User: Which surface does this minibinder cover on its target, a PfkB family carbohydrate kinase from Thermus?

Target: MVEKPAIALVGESLVDLVLEGESPLTFTGSLGGSVLNTATVLARLGYPVRFFSEVGEDWLSAWSEAEMARRGLNPKLRRHPGPMPLALVRLDPEGNARYSFHRPFQAPFLPEAGALRGGGGGGSVLRST

Starting binder: DLEAETNKVVLEIVLEFLEIVKNKPGEPIIRVDIEIKPDSVDIEATLYFKDITITKRRTIPKN

Here is the predicted structure of the unmutated complex.
């Protein structure tokens, strides 16, 4: 039978801080990432998954990397000076989630297409704010 | 739950991309960008495979 192909997944990593109470002000923190969850599902289905993302260089970035390892992921992380990106999450009066993002650097890097491609077009993906 | 629906949509798109490349040699690269806006979650997923680039976009309203 044909082996499942290796997959490169590229996605943002953030720590979600979900508001739990306002007096005192409390949050539940977790490593956010629909791409992380998808990578986990694919790995459990037998795909060799490489997860490409970015973290900072603070204690929360170290915690985040440890959390990825605890989930059994094989992350390929680019590190940027500064803190781990955060998402503060609260419910508005209507019950909808509202987000406040604290991103000290821009979205995750994309691997050079020429470095990973089996054929076809190459080139760098440039991102600007 | 918005997080659960986002996870489901991302997984769905990724599996659709894997079906496109099924039984072909090579490593697909799948980039997922998620933008959370006041009233929606925008998902943009792109498959890079050989000389093919395919982008799928989904919007999940928050209400």
């Amino acid at each position: 039978m044909v082996e499942k192909p290796a997959i490169a997944l590229v996605g943002e990593s953030l720590v979600d801080l979900v508001l739990e109470g306002e007096s005192p002000l409390t949050f539940t923190g977790s490593l956010g990432g629909s791409v992380l969850n998808t990578a986990t599902v694919l790995a459990r289905l037998g795909y060799p998954v490489r997860f490409f993302s970015e973290v900072g260089e603070d204690w929360l970035s170290a915690w985040s990397e440890a959390e990825m390892a605890r989930r059994g992921l094989n992350p390929k992380l680019r590190r940027h000076p500064g803190p781990m990106p955060l998402a503060l999450v609260r419910l508005d009066p209507e019950g909808n989630a509202r987000y406040s993002f604290h991103r000290p650097f821009q979205a995750p890097f994309l691997p050079e297409a020429g470095a990973l491609r089996g054929g076809g077009g190459g080139g760098s993906v440039l991102r600007s704010t | 739950d918005l997080e659960a629906e986002t996870n489901k949509v991302v997984l769905e798109i990724v599996l659709e991309f894997l079906e496109i490349v099924k039984n072909k040699p090579g490593e697909p690269i799948i980039r997922v960008d998620i933008e959370i806006k006041p009233d929606s979650v925008d998902i943009e997923a792109t498959l890079y495979f050989k000389d093919i680039t395919i982008t799928k976009r989904r919007t999940i309203p928050k209400n």

Advisor: It covers a largely hydrophobic strand and a neighbouring helix. The binder's first strand pairs with the backbone of target Ala8 and Val10, while its helix lies against target Ser34, Asn37, Thr38 and Val41. All structures and binding changes here are computed, and none is confirmed by measurement. Each variant is compared with the parent, the best design so far.

User: Binder Leu18 rests against target Ile7 and Tyr47, and binder Asn23 grazes target Val2. What do Leu18Glu and Asn23Asp do?

Advisor: They are predicted to diminish binding. Glu18 hydrogen-bonds to target Tyr47 but leaves Ile7, and Asp23 has no lasting contact. The new bond probably cannot repay the lost hydrophobic packing.

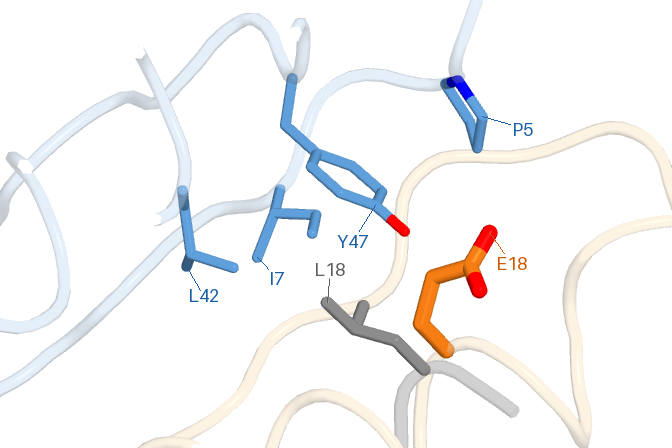
Leu18Glu near target Ile7 and Tyr47, with the old side chain gray, the new one orange and target residues blue. Dashes in these pictures mark polar contacts in a single prediction; only those that persist from model to model count as bonds in the text.

User: What about Leu2Glu, off the interface, with Pro28Asn, where the binder's loop backbone bonds to target Ala8?

Advisor: Predicted binding is far weaker. The bond survives, but the binder shifts and loses contacts with target Ile7, Tyr99 and Leu110. Proline's rigidity may help position the adjoining strand.

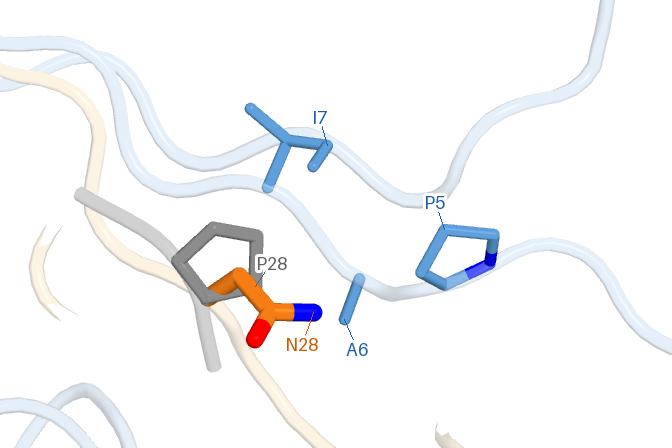
Pro28Asn beside target Pro5, Ala6 and Ile7.

User: Binder Ile30 pairs with the target strand and touches its Leu9, while binder Lys50 makes no stable contact. How do Ile30Tyr and Lys50Leu fare?

Advisor: Computed binding goes down sharply. No reliable placement emerges, so it is only a guess that tyrosine is too bulky here.

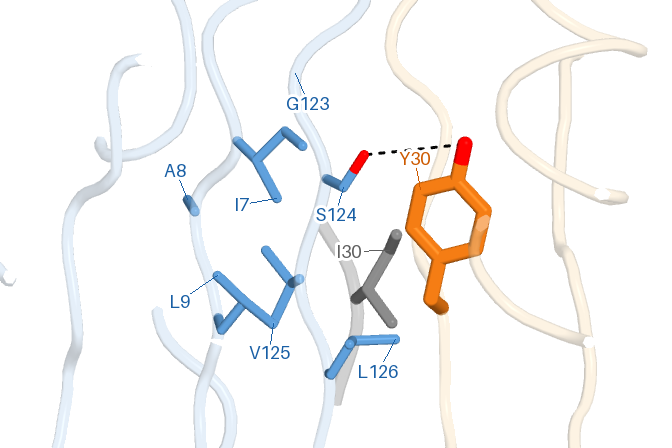
Ile30Tyr with target Ile7, Ala8 and Leu9.

User: And Leu11Ala with Pro38Ile? The helix leucine meets target Val41, and the loop proline brushes target Arg98.

Advisor: This is a poorer predicted binder. Ala11 scarcely reaches target Thr38, and Ile38 has no lasting partner. Alanine probably leaves a gap between the helices.

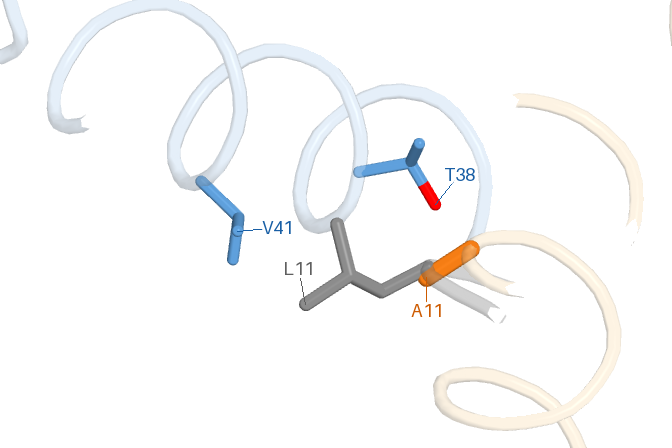
Leu11Ala facing target Thr38 and Val41.

User: Binder Asn7 hydrogen-bonds to target Ser34, and binder Glu27 forms a salt bridge with target Arg50. What follows from Asn7Phe and Glu27Ile?

Advisor: The pair is predicted to be tolerated, without replacing the parent. Phe7 lies against target Asn37, Thr38 and Val41, while Ile27 retains contact with target Ala6 and Ile7. Added packing may offset the lost polar bonds.

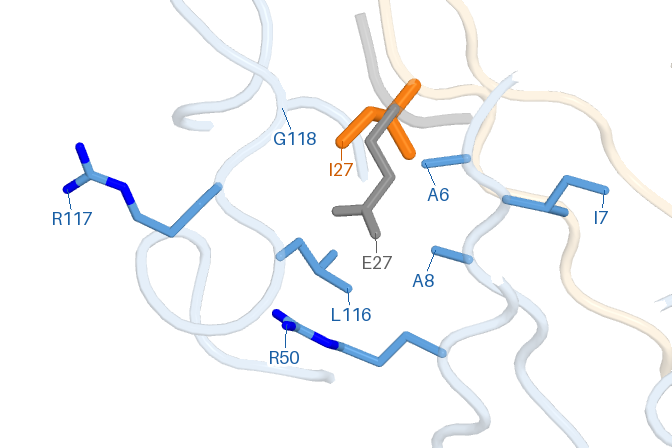
Glu27Ile near target Ala6, Ile7 and Arg50.

User: What of Ile29Arg, on the strand against target Ala8 and Leu116, with Asn63Gln, at the terminus skimming target Asn96?

Advisor: Predicted binding is weaker. The binder shifts, Gln63 sits free, and Arg29 trades target Leu116 for Glu112 while nearing Arg50. Lost hydrophobic contact and charge repulsion are plausible causes.

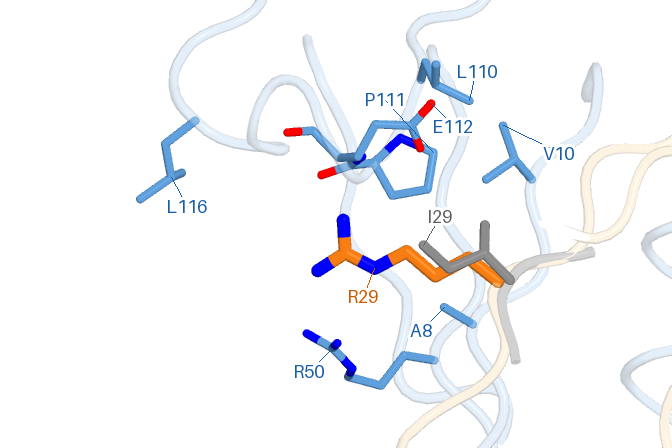
Ile29Arg among target Ala8, Arg50, Glu112 and Leu116.

User: Binder Asn7 touches target Ser34 and Asn37, and binder Ile36 touches target Tyr99 and Phe101. What do Asn7Asp and Ile36Gln do?

Advisor: They are predicted to boost binding, and this variant becomes the parent. Asp7 hydrogen-bonds to both Ser34 and Asn37, Gln36 keeps both aromatic contacts, and binder Arg31 gains a bond to the backbone of target Phe109. The extra hydrogen bonds may explain the gain, though neither substitution is tested alone.

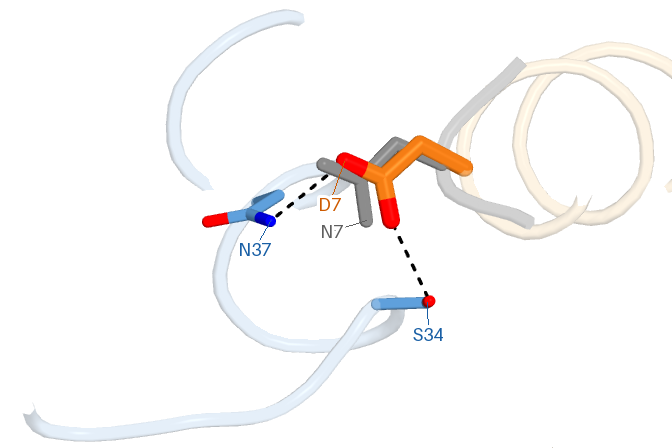
Asn7Asp with target Ser34 and Asn37.

User: And Asp1Ser with Lys62Leu? The aspartate is off the interface, and the loop lysine now only grazes target Ala97 and Tyr99.

Advisor: Computed binding goes up, and both are carried forward. Neither new residue holds a target contact, so the contacts leave this unexplained.

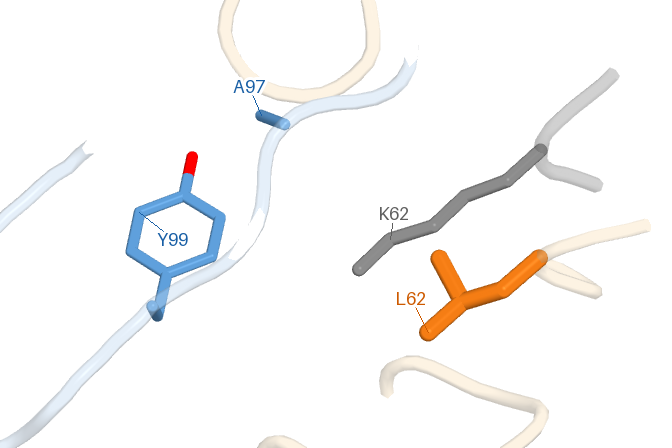
Lys62Leu near target Ala97 and Tyr99.

User: Binder Val10 meets target Ser34, and binder Leu18 still covers target Ile7 and Tyr47. How does Val10Leu with Leu18Glu fare?

Advisor: It is predicted to be severely damaging. Leu10 adds target Val35 and Thr38, but Glu18 again abandons Ile7, and binder Val14 loses target Leu9. The larger leucine may compound the cost of putting charge on a hydrophobic patch.

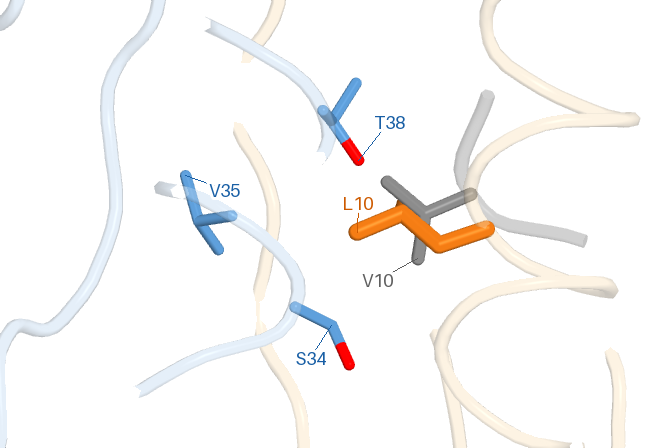
Val10Leu against target Ser34, Val35 and Thr38.

User: What about Leu11Ile, where the leucine contacts target Thr38 and Val41, plus Lys50Trp in a free loop position?

Advisor: Computed binding goes down. Ile11 keeps both partners and Trp50 skims target Gly119 and Gly120, but the binder helix loses contacts with target Ser34 and Leu9. Isoleucine's branching near the backbone may seat it less well.

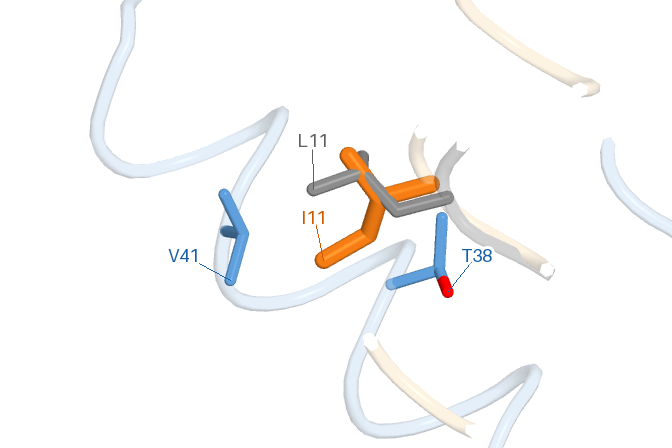
Leu11Ile facing target Thr38 and Val41.

User: Binder Asp7 bonds to target Ser34 and Asn37. Binder Arg31 touches target Val10 and Leu110 and bonds to the backbone of Pro108 and Phe109. What happens with Asp7Ser and Arg31Asn?

Advisor: This is a much poorer predicted binder. In a shifted complex, Ser7 bonds to target Asn37 and Thr38, while Asn31 keeps only target Val10. Asparagine is probably too short to reach the target loop, though serine may share the blame.

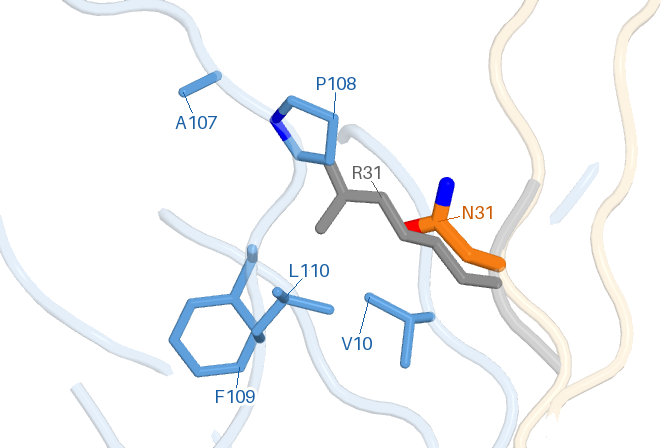
Arg31Asn with target Val10, Pro108, Phe109 and Leu110.

User: And Leu18Phe, over target Ile7 and Tyr47, with Ile34Gly, where the strand brushes target Ser34 and Val35?

Advisor: They are predicted to diminish binding greatly. Phe18 keeps both partners, Gly34 has none, and the binder helix loses packing against target Ser34 and Val41. Glycine may loosen the strand, or the ring may displace the helix.

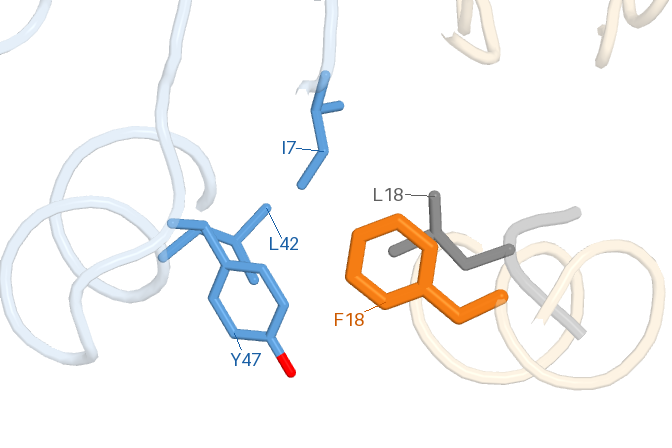
Leu18Phe beside target Ile7, Leu42 and Tyr47.

User: What of Asp7Glu, at the bonds to target Ser34 and Asn37, with Tyr48Glu, on the second strand and currently without a stable contact?

Advisor: Predicted binding is far weaker. Glu7 loses the Ser34 bond, and Glu48 just reaches target Ala113. The longer acid may fit position 7 poorly, but the charge at 48 could also matter.

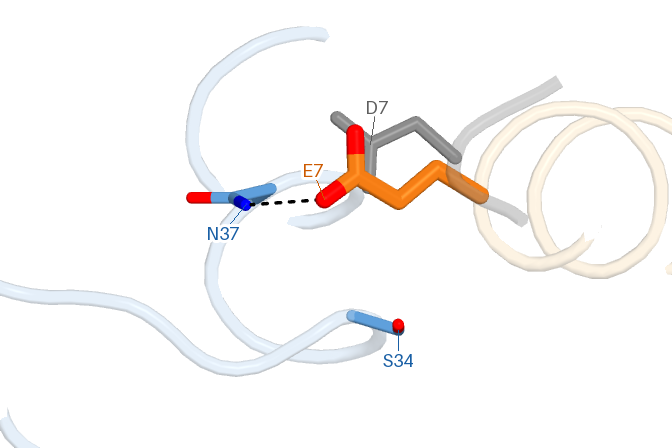
Asp7Glu with target Ser34 and Asn37.

User: Binder Glu27 lies along target Ala6, Ile7 and Ala8 and pairs with Arg50. How does Glu27Leu fare alongside Tyr48Phe, at that unengaged tyrosine?

Advisor: Predicted binding is essentially unchanged, so the parent stays. Leu27 keeps the packing, and Phe48 remains unengaged. The salt bridge appears dispensable.

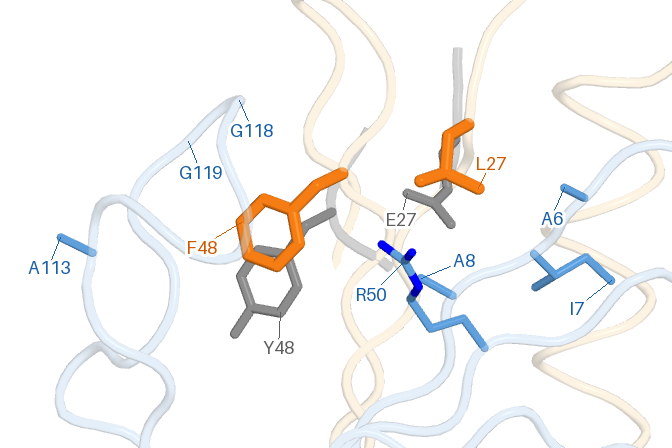
Glu27Leu and Tyr48Phe with target Ala6, Ile7, Arg50 and Ala113.

User: What if that same bridging glutamate is shortened by Glu27Asp, with Asn63Ser at the light contact with target Asn96?

Advisor: Computed binding holds about level, and neither is kept. The binder shifts, Ser63 sits free, and Asp27 swaps the bridge for a possibly compensating bond to the backbone of target Ala6.

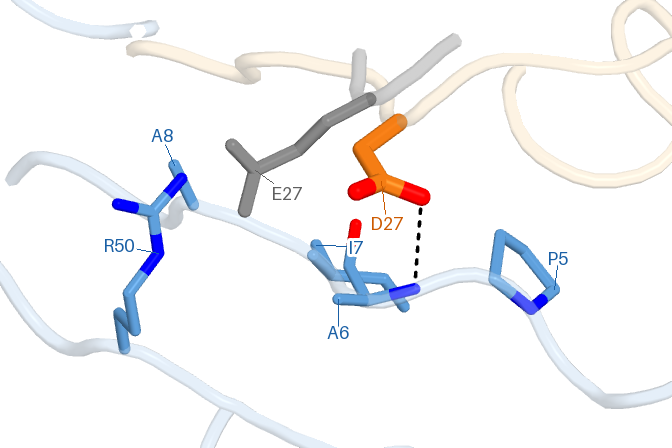
Glu27Asp near target Pro5, Ala6 and Arg50.

User: And Ile29Val, against target Ala8 and Leu116, with Thr53Ile, off the interface on the third strand?

Advisor: They are predicted to be tolerated, leaving the parent in place. Despite a shift, Val29 keeps both partners, suggesting that a smaller hydrophobic residue suffices.

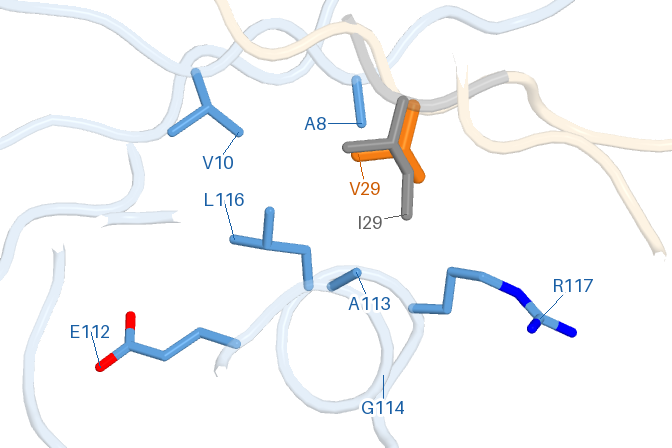
Ile29Val with target Ala8 and Leu116.

User: What do Leu11Lys, at the contact with target Thr38 and Val41, and Glu27Phe, at the bridge to target Arg50, do?

Advisor: The pair is predicted to be damaging. Lys11 only grazes its partners, while Phe27 loses the bridge and adds target Arg117. Since position 27 accepts other hydrophobic residues, lysine between the helices is the likelier cause.

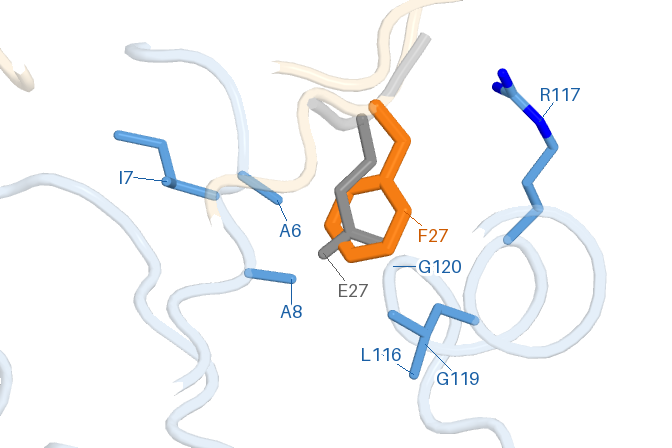
Glu27Phe near target Ala6, Ile7, Ala8 and Arg117.

User: Binder Glu3, early in the helix, sits near the like-charged target Asp16, and binder Ile29 touches target Ala8 and Leu116. What about Glu3Pro with Ile29Leu?

Advisor: This variant is predicted to be advantageous and becomes the parent. The binder shifts, Pro3 meets target Ala97 and Tyr99, and Leu29 adds target Val10. Relieved repulsion and fuller packing may both contribute.

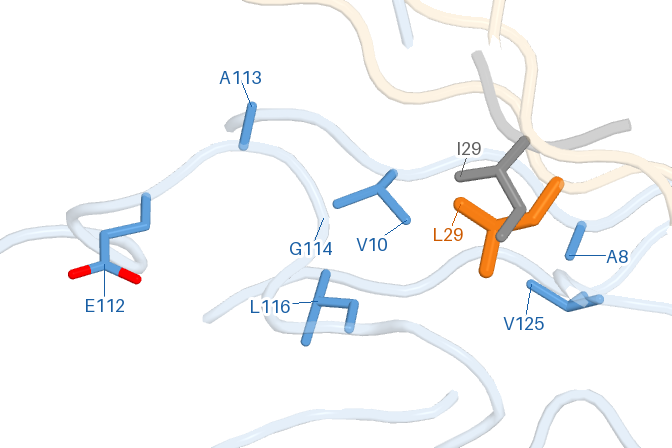
Ile29Leu among target Ala8, Val10 and Leu116.

User: How do Asp7Asn, at the bonds to target Ser34 and Asn37, and Glu27Met, at the bridge to target Arg50, fare?

Advisor: Predicted binding is weaker. The binder shifts, Asn7 bonds only to Ser34, and Met27 rests against Arg50 without a charge pair. Losing the Asn37 bond is the likelier cost.

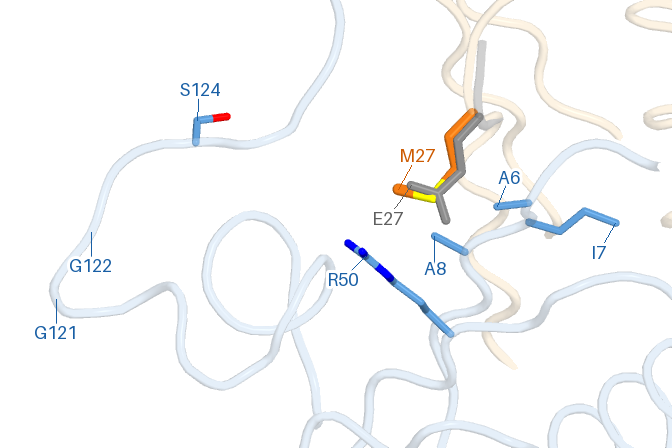
Glu27Met with target Ala6, Ile7, Ala8 and Arg50.

User: Which design is best overall?

Advisor: The one carrying Asp1Ser, Glu3Pro, Asn7Asp, Ile29Leu, Ile36Gln and Lys62Leu. It is a far better predicted binder than the start, with a confidently modelled interface.

Final binder: SLPAETDKVVLEIVLEFLEIVKNKPGEPLIRVDIEQKPDSVDIEATLYFKDITITKRRTIPLN

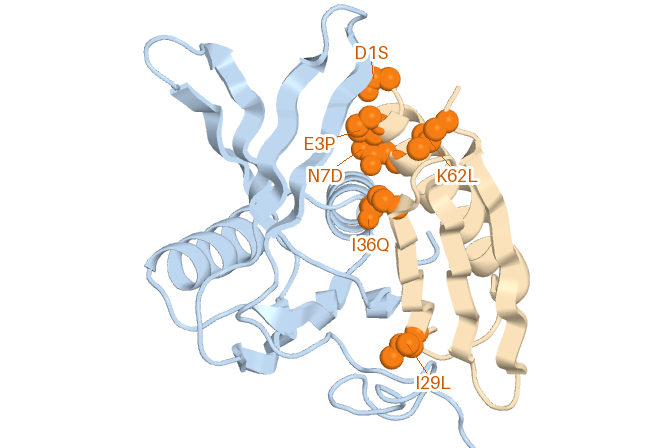
The final complex, with the target pale blue, the binder pale orange and substituted side chains as orange spheres.

User: What does this target want from a binder?

Advisor: Substitutions come in pairs here, so individual preferences are inferences. The predictions favor backbone pairing from binder Pro28, Ile30 and Val32 to target Ala8 and Val10, supported by an aliphatic residue at 29 and a long arginine at 31. On the binder helix, they favor Asp7 bonding to target Ser34 and Asn37, a compact Val10, Leu11 against target Thr38 and Val41, and Leu18 over target Ile7 and Tyr47. Binder position 27 is permissive, accepting acids, leucine or isoleucine.

They disfavor charge at binder positions 11, 18 and 29, an acid near target Asp16, a bulky ring at binder position 30, and loosening the binder backbone at 28 or 34.